The target is TsaE, a tRNA threonylcarbamoyladenosine biosynthesis protein from Spirochaeta thermophila.

Here is its sequence: MGRRIASRITAPVVVALYAPLGGGKTTLMRGLARGWGYDGPVTSPSYTIVTVYEGEVPIYHIDAYRIASEEDLIYLGLEDILYGDGIAVIEWAEKVKTLLPERHVSITIEVVDASRRKITVKEEGR

And here is our starting binder, a nanobody, with both chains numbered sequentially: EVQLAESGGGLVEPGGSLRLSCAASGRTDAIYSMGWGRQAPGKQRELVATIYNDGGLEYVDSVKGRFTISRDNAKNTVYLQMNSLKPEDTAVYYCNAITVESENEWEESWGQGTQVTVSS

In silico complex, binder last:
């Protein structure tokens, strides 16, 4: 699934992921990264807010759950990432919604029940 | 929505074979892909084989040459032929389906699972 979604999305881009805890974000991120040419390990960041995967272009995996303030964003250089030439994928994007570029892609994972997930891809700012 | 029903699991000796079946019902006209995932004790679920609506196939490296996925479109049924089974193939096997609800909406569905145990 993530590989197919990735094939429809071209750099430079900011991708906002919205999903409940345990909703499959990491599995989706793994598929996206593979679709953008990165075959290495993808895990949830434990100690860092930004992890970089080297695909066809840099893929910035950002976990906004741990961001305490907008000052943390400036310190981490997030503006350069969000407006740069690579791909930025932001988990927990609802915490930084006001900082997202007007044009970005949102991916929403909805857990329907124990056996089903619904995935919606939307181009924002168009 | 799509409902998935697996069958064909069981206990088999190393080197043996099993054939899993998964029947799809409901909104089967929207199916983009079907496949099989497996989950061993203490491990995360992994997809092992996928068949796409255009006939494309994908396998994880650990099962290539041993497992074959196939489809009977008339019955909306997908099969996993598992040959040369090894103890490390022991897992609960889940049928997986991806449906396209609209251009930008997908749904992922899993079955209830069928146990495959490979032991000497």
């Amino acid at each position: 699934m993530g590989r197919r979604i990735a094939s429809r999305i071209t750099a430079p881009v900011v991708v906002a992921l919205y999903a409940p805890l345990g909703g499959g974000k990491t599995t989706l991120m793994r598929g996206l990264a593979r679709g953008w040419g990165y075959d290495g390990p993808v895990t949830s960041p434990s100690y860092t807010i930004v992890t970089v995967y080297e695909g066809e272009v840099p893929i910035y995996h950002i976990d906004a759950y741990r961001i305490a303030s907008e000052e943390d964003l400036i310190y981490l250089g997030l503006e350069d990432i969000l407006y740069g030439d690579g791909i930025a994928v932001i988990e927990w994007a609802e915490k930084v919604k006001t900082l997202l570029p007007e044009r970005h892609v949102s991916i929403t994972i909805e857990v329907v029940d124990a056996s089903r997930r619904k995935i919606t891809v939307k181009e924002e700012g168009r | 929505e799509v409902q998935l029903a697996e069958s064909g699991g069981g206990l088999v000796e190393p080197g043996g074979s099993l054939r899993l079946s998964c029947a799809a019902s409901g909104r089967t006209d929207a199916i983009y892909s079907m496949g099989w995932g497996r989950q061993a004790p203490g491990k995360q679920r992994e997809l092992v084989a996928t068949i796409y609506n255009d006939g494309g196939l994908e396998y994880v490296d650990s099962v290539k040459g041993r497992f074959t996925i196939s489809r009977d479109n008339a019955k909306n049924t997908v099969y996993l032929q598992m040959n040369s089974l090894k103890p490390e193939d022991t897992a609960v096997y889940y049928c997986n389906a991806i449906t396209v609800e609209s251009e930008n909406e997908w749904e992922e569905s899993w079955g209830q699972g069928t146990q495959v145990t490979v032991s000497s």

All structures and outcomes here are computed, not measured.

The first step brings Y32F, N104I and E105Q. Put simply, the binder is predicted to stick about as before. Phe32 rests against the target's Arg4, as the tyrosine did. In CDR3, the third binding loop, Ile104 gives up a hydrogen bond to target Arg8, keeps its backbone bond to Val121 and adds contact with Lys122. Gln105 loses a salt bridge to target Lys118. Gains may offset losses, and the start remains the running best.

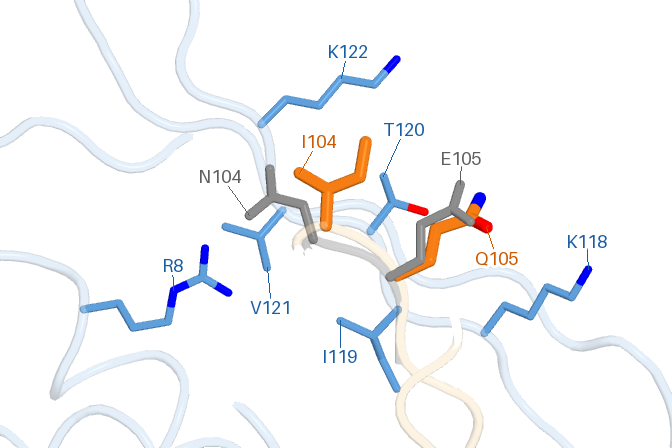
N104I and E105Q near target Arg8, Lys118 and Val121, with old side chains gray, new ones orange and target residues blue. Here and below, any dashes link polar atoms that lie close in one sampled model; the text follows the consensus of the predictions, so the two can differ.

Next come Y32F, E58D and S109R. These mutations spare predicted affinity. Phe32 again lies on target Arg4. In CDR2, the shorter Asp58 loses the salt bridge to target Arg3, while Arg109 in CDR3 presses against the like-charged target Arg116. Binder Glu1 and Glu103 lose salt bridges too. The contacts don't explain why this costs so little, and nothing is kept.

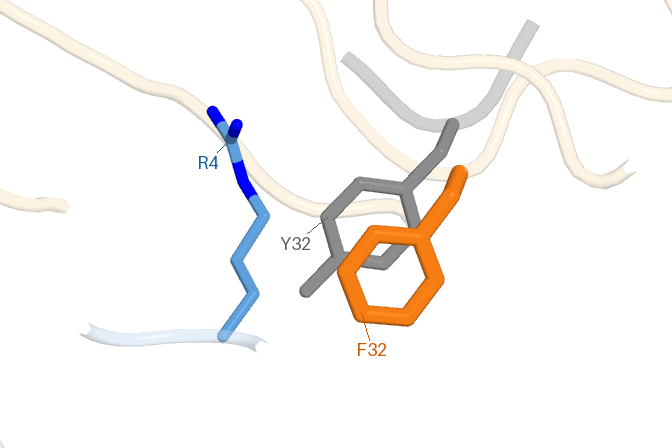
Y32F beside target Arg4.

Carrying Y32D and E108R, the modelled complex appears less stable than the running best. Tyr32 lay on target Arg4, and Glu108 made a backbone hydrogen bond with target Arg117. The variant cannot be placed reliably, so repulsion between the new arginine and this basic strand is only a guess.

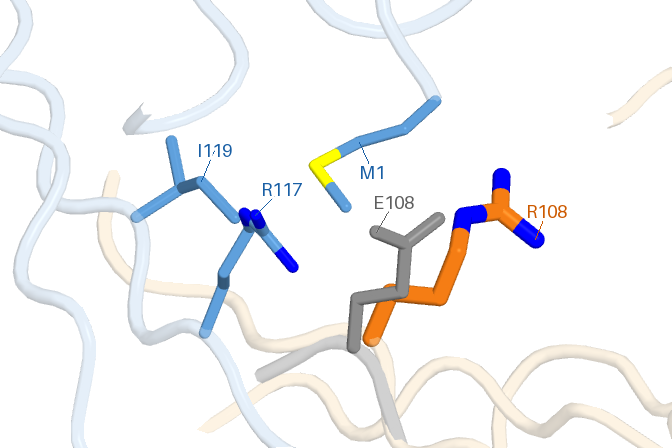
E108R laid onto the earlier pose, near target Met1, Arg117 and Ile119.

Now take N104A with E105G. Put simply, we expect this binder to stick less tightly. The replacements remove the side chains that bonded to target Arg8 and Lys118, and no trustworthy pose emerges. Our first step lost those same bonds harmlessly, so reduced bulk or glycine's flexibility may matter more.

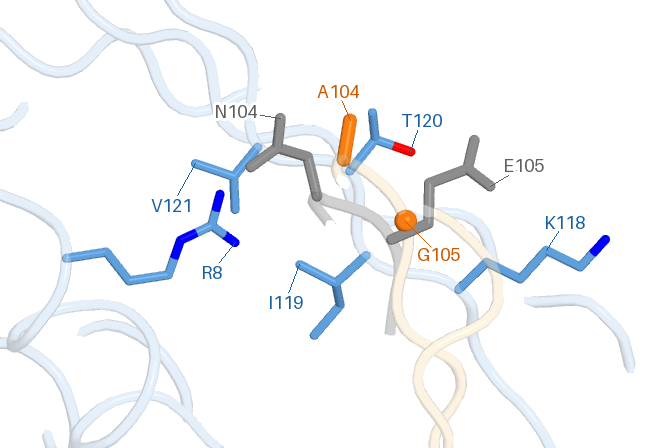
N104A and E105G near target Arg8, Lys118 and Val121.

The following step combines N104G, E107V and E108T, and these mutations compromise predicted affinity. Glycine cannot supply Asn104's hydrogen bond to target Arg8, nor valine Glu107's salt bridge to target Arg116. With the new arrangement uncertain, we can't assign blame among the three.

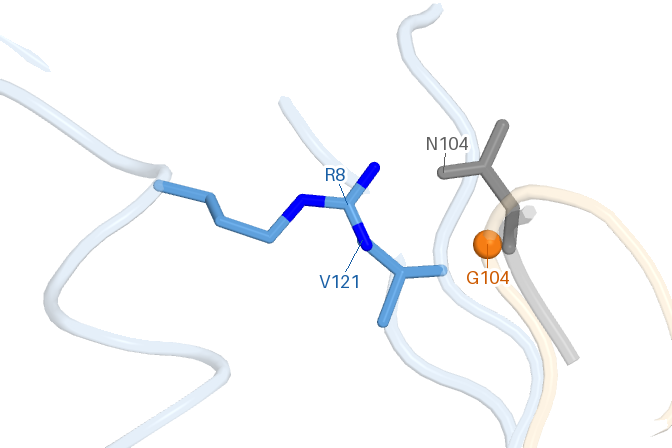
N104G laid onto the earlier pose, beside target Arg8 and Val121.

Carrying E105M and E107Q, the computed complex appears less stable than the running best. Both glutamates formed salt bridges, to target Lys118 and Arg116 respectively, and both become neutral. Weaker attraction to a positive surface is plausible, though we have no dependable structure to inspect.

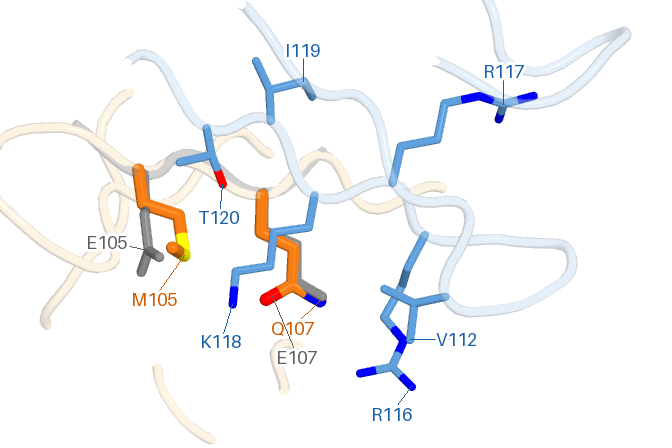
E105M and E107Q laid onto the earlier pose, near target Arg116 and Lys118.

What about E105K, E108D and S109E? Put simply, they are predicted to loosen the binder's grip. Lysine puts a positive charge where Glu105 paired with target Lys118. Position 108 had bonded through its backbone, and Ser109 only grazed the target. Repulsion may contribute, but the pose is unresolved, and we stay with the starting design.

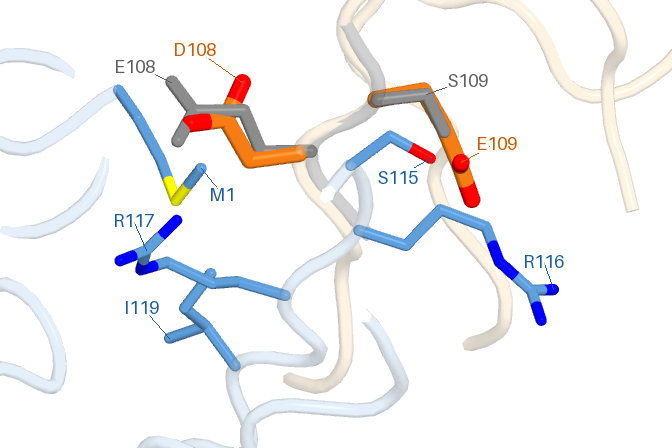
E108D and S109E laid onto the earlier pose, near target Ser115, Arg116 and Arg117.

Now Y32D alone. This mutation boosts predicted affinity and gives us a new running best. In CDR1, aspartate keeps the tyrosine's contact with target Arg4 and adds a salt bridge to it, although binder Glu103 loses its bridge to Arg8. An acid seems to suit this arginine-rich helix. The result also points to E108R as the liability in the earlier pair.

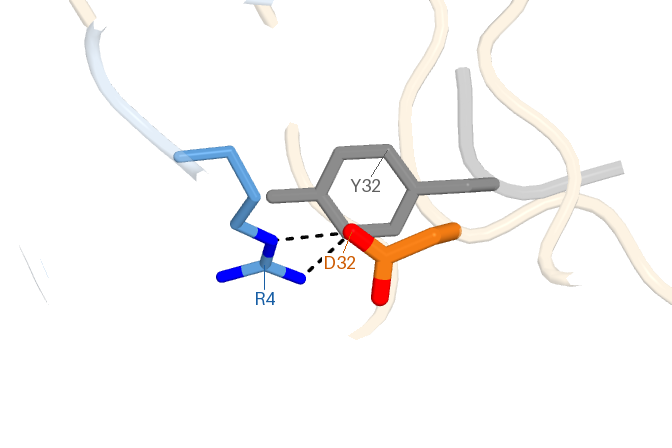
Y32D beside target Arg4.

On that background come I98T and E107I, both in CDR3. Carrying them, the modelled complex appears more stable than the running best, and both are kept. Thr98 touches target Met1, as isoleucine did. Ile107 trades a salt bridge with target Arg116 for packing against Arg116 and Lys118. Arginine and lysine have long hydrocarbon stems, which may favor a nonpolar neighbor, though this step doesn't separate the two replacements.

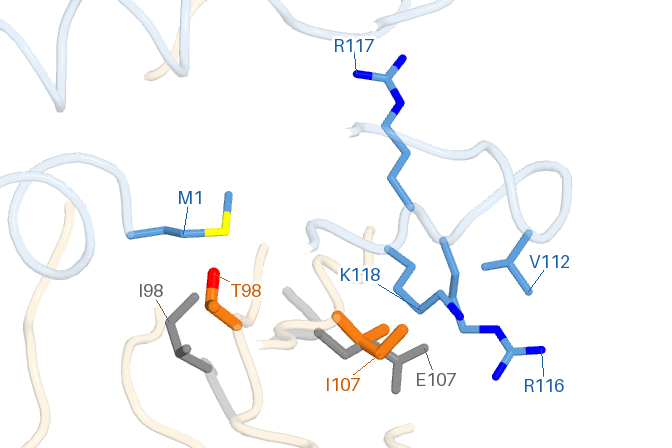
E107I and I98T with target Met1, Arg116 and Lys118.

Next are I107R and S109Y. Put simply, the binder is expected to hold less tightly. Isoleucine's packing gives way to a positive charge near target Lys118. Tyr109 leans on target Arg116, which serine hardly reached, but binder Leu47, Tyr52 and Asn104 lose contacts with target Thr27, Met1 and Arg8. Perhaps repulsion shifts the whole binder.

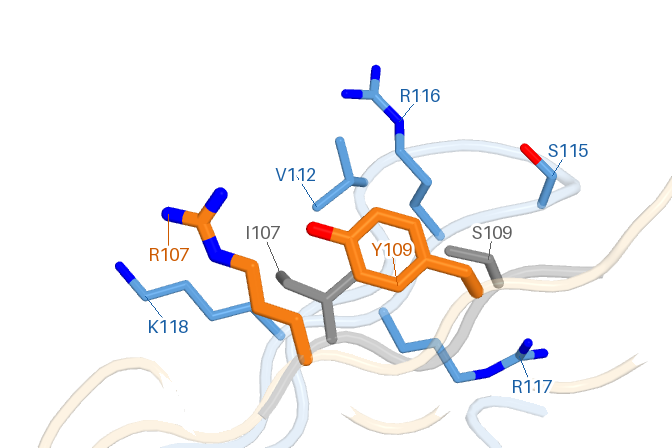
I107R and S109Y near target Ser115, Arg116 and Lys118.

Then we have Y52E, E58D and E108D. These mutations leave predicted affinity about where it was. Tyr52 lay against target Arg3 and Arg4 and bonded to the backbone of Met1; Glu52 instead forms a salt bridge with Arg3. Position 58 switches its bridges from target Arg3 and Arg34 to Arg30 and Arg34. Asp108 keeps its backbone bond but leaves target Met1, and binder Asn53 and Asp54 let go of Arg4. The trades seem to cancel, and none is kept.

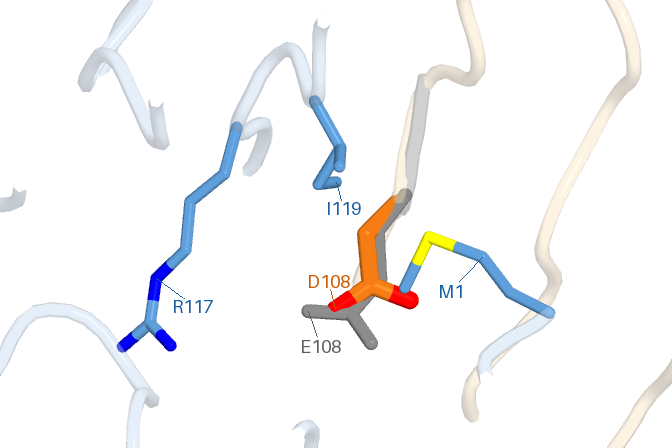
E108D near target Met1, Arg117 and Ile119.

Carrying only Y52E, the computed complex appears about as stable as the running best, which stands. Glu52 again pairs with target Arg3, while binder Asn53 and Glu108 lose contacts with Arg4 and Met1. The salt bridge apparently just repays what goes with the aromatic ring.

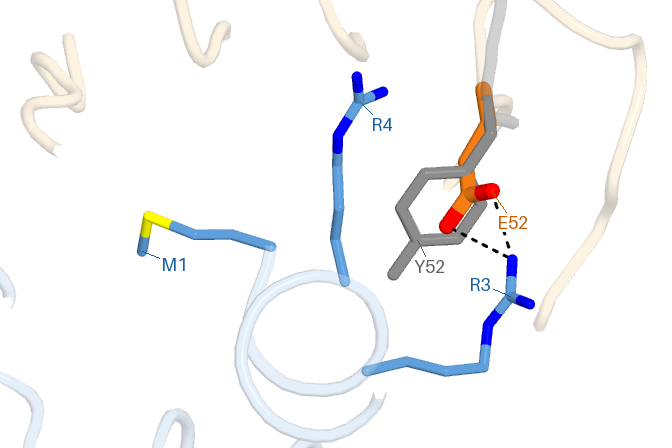
Y52E beside target Met1, Arg3 and Arg4.

Now consider Y52E, G56A and E58D, all in CDR2. Put simply, they are predicted to make the binder stick more tightly, and all three join the running best. Glu52 both pairs with and packs against target Arg3. Asp58 bridges target Arg30 and Arg34 while staying packed against the latter, and binder Tyr59 gains a backbone hydrogen bond to Arg30. Ala56, like the glycine, only brushes target Arg3, though it might stiffen the loop. Compared with the earlier trio, this one both adds Ala56 and retains Glu108, so credit belongs to the combination.

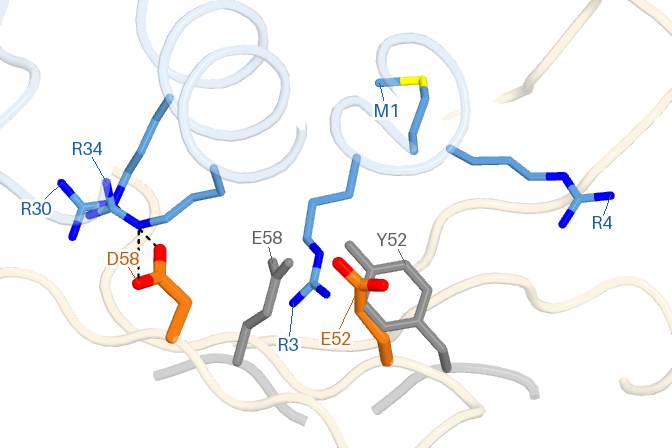
Y52E and E58D with target Arg3, Arg30 and Arg34.

The next step brings D32T, E105F and S109R. These mutations severely compromise predicted affinity. Asp32 by now only skims target Arg4, and Thr32 settles against it. Position 105 moves from target Thr120 to Lys118, and Arg109 lies on target Arg116. Despite some new bonds elsewhere, binder Glu1 and Ile107 lose their hold on Arg116, and Glu52 loses its bridge to Arg3. Those losses may account for the drop.

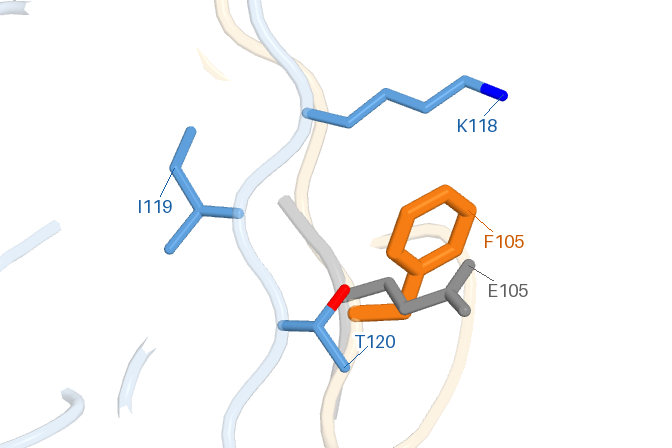
E105F near target Lys118, Ile119 and Thr120.

Carrying E105F alone, the modelled complex appears less stable than the running best. The ring again lies on target Lys118, whereas glutamate lay on Thr120. Losing an acid near this basic strand may hurt, but glutamine was tolerated in our first step, so the ring's bulk or nonpolar character could matter too. The drop is smaller than before, suggesting that D32T, S109R or both added to it.

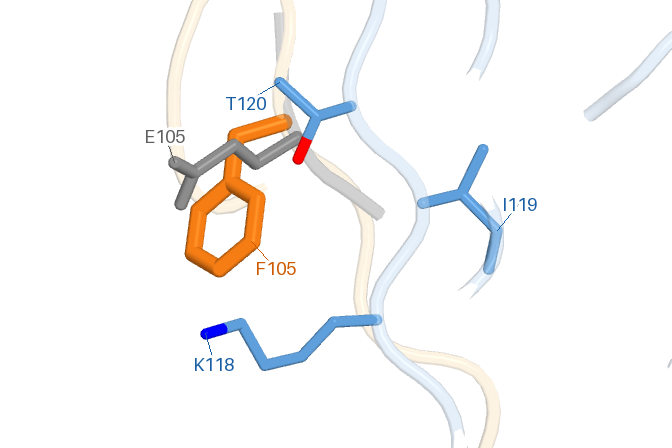
E105F on its own, beside target Lys118 and Thr120.

Now V100I, in CDR3. Put simply, the binder is predicted to stick much as before. Valine had no consistent partner, and the larger isoleucine reaches target Arg4. That contact brings no clear benefit, so valine stays.

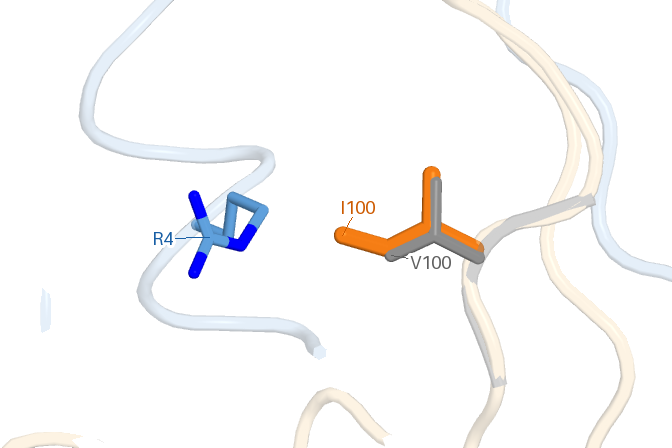
V100I beside target Arg4.

The overall best therefore carries Y32D, Y52E, G56A, E58D, I98T and E107I. It is predicted to bind far better than the start, with moderate confidence in the modelled interface.

Here is its sequence: EVQLAESGGGLVEPGGSLRLSCAASGRTDAIDSMGWGRQAPGKQRELVATIENDGALDYVDSVKGRFTISRDNAKNTVYLQMNSLKPEDTAVYYCNATTVESENEWIESWGQGTQVTVSS

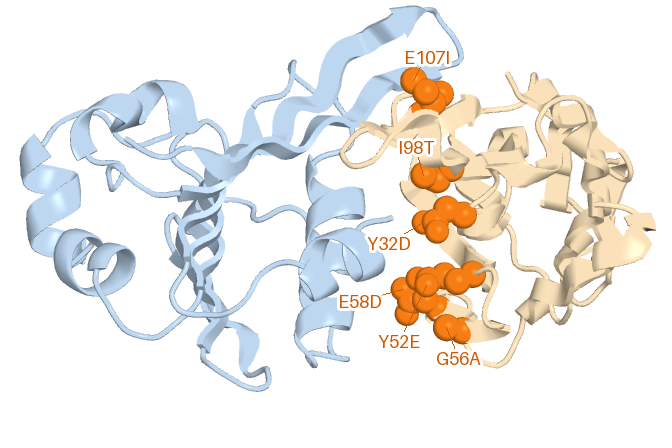
The final complex, with the target pale blue, the binder pale orange and side chains that differ from the start as orange spheres.

So what does this target want? The predictions favor a binder that runs alongside the target's strand, with Asn104, Trp106, Glu108 and Trp110 making backbone hydrogen bonds to target Val121, Ile119, Arg117 and Ser115. Trp106, never varied here, also sets its large ring against target Met1, Arg4, Ile5 and Val121. Nonpolar isoleucine at 107, lying on target Arg116 and Lys118, is favored together with threonine at 98.

Around that core, the predictions favor acids facing the target's arginines: Glu1 at Arg116 and, as a set with Ala56, Glu52 at Arg3 and Asp58 at Arg30 and Arg34. Aspartate at 32 helps when introduced, although its salt bridge doesn't persist. They argue against phenylalanine at 105, and against combinations that put glycine at 104 or 105, or positive charge at 105, 107 or 108, beside a target strand that is already positive.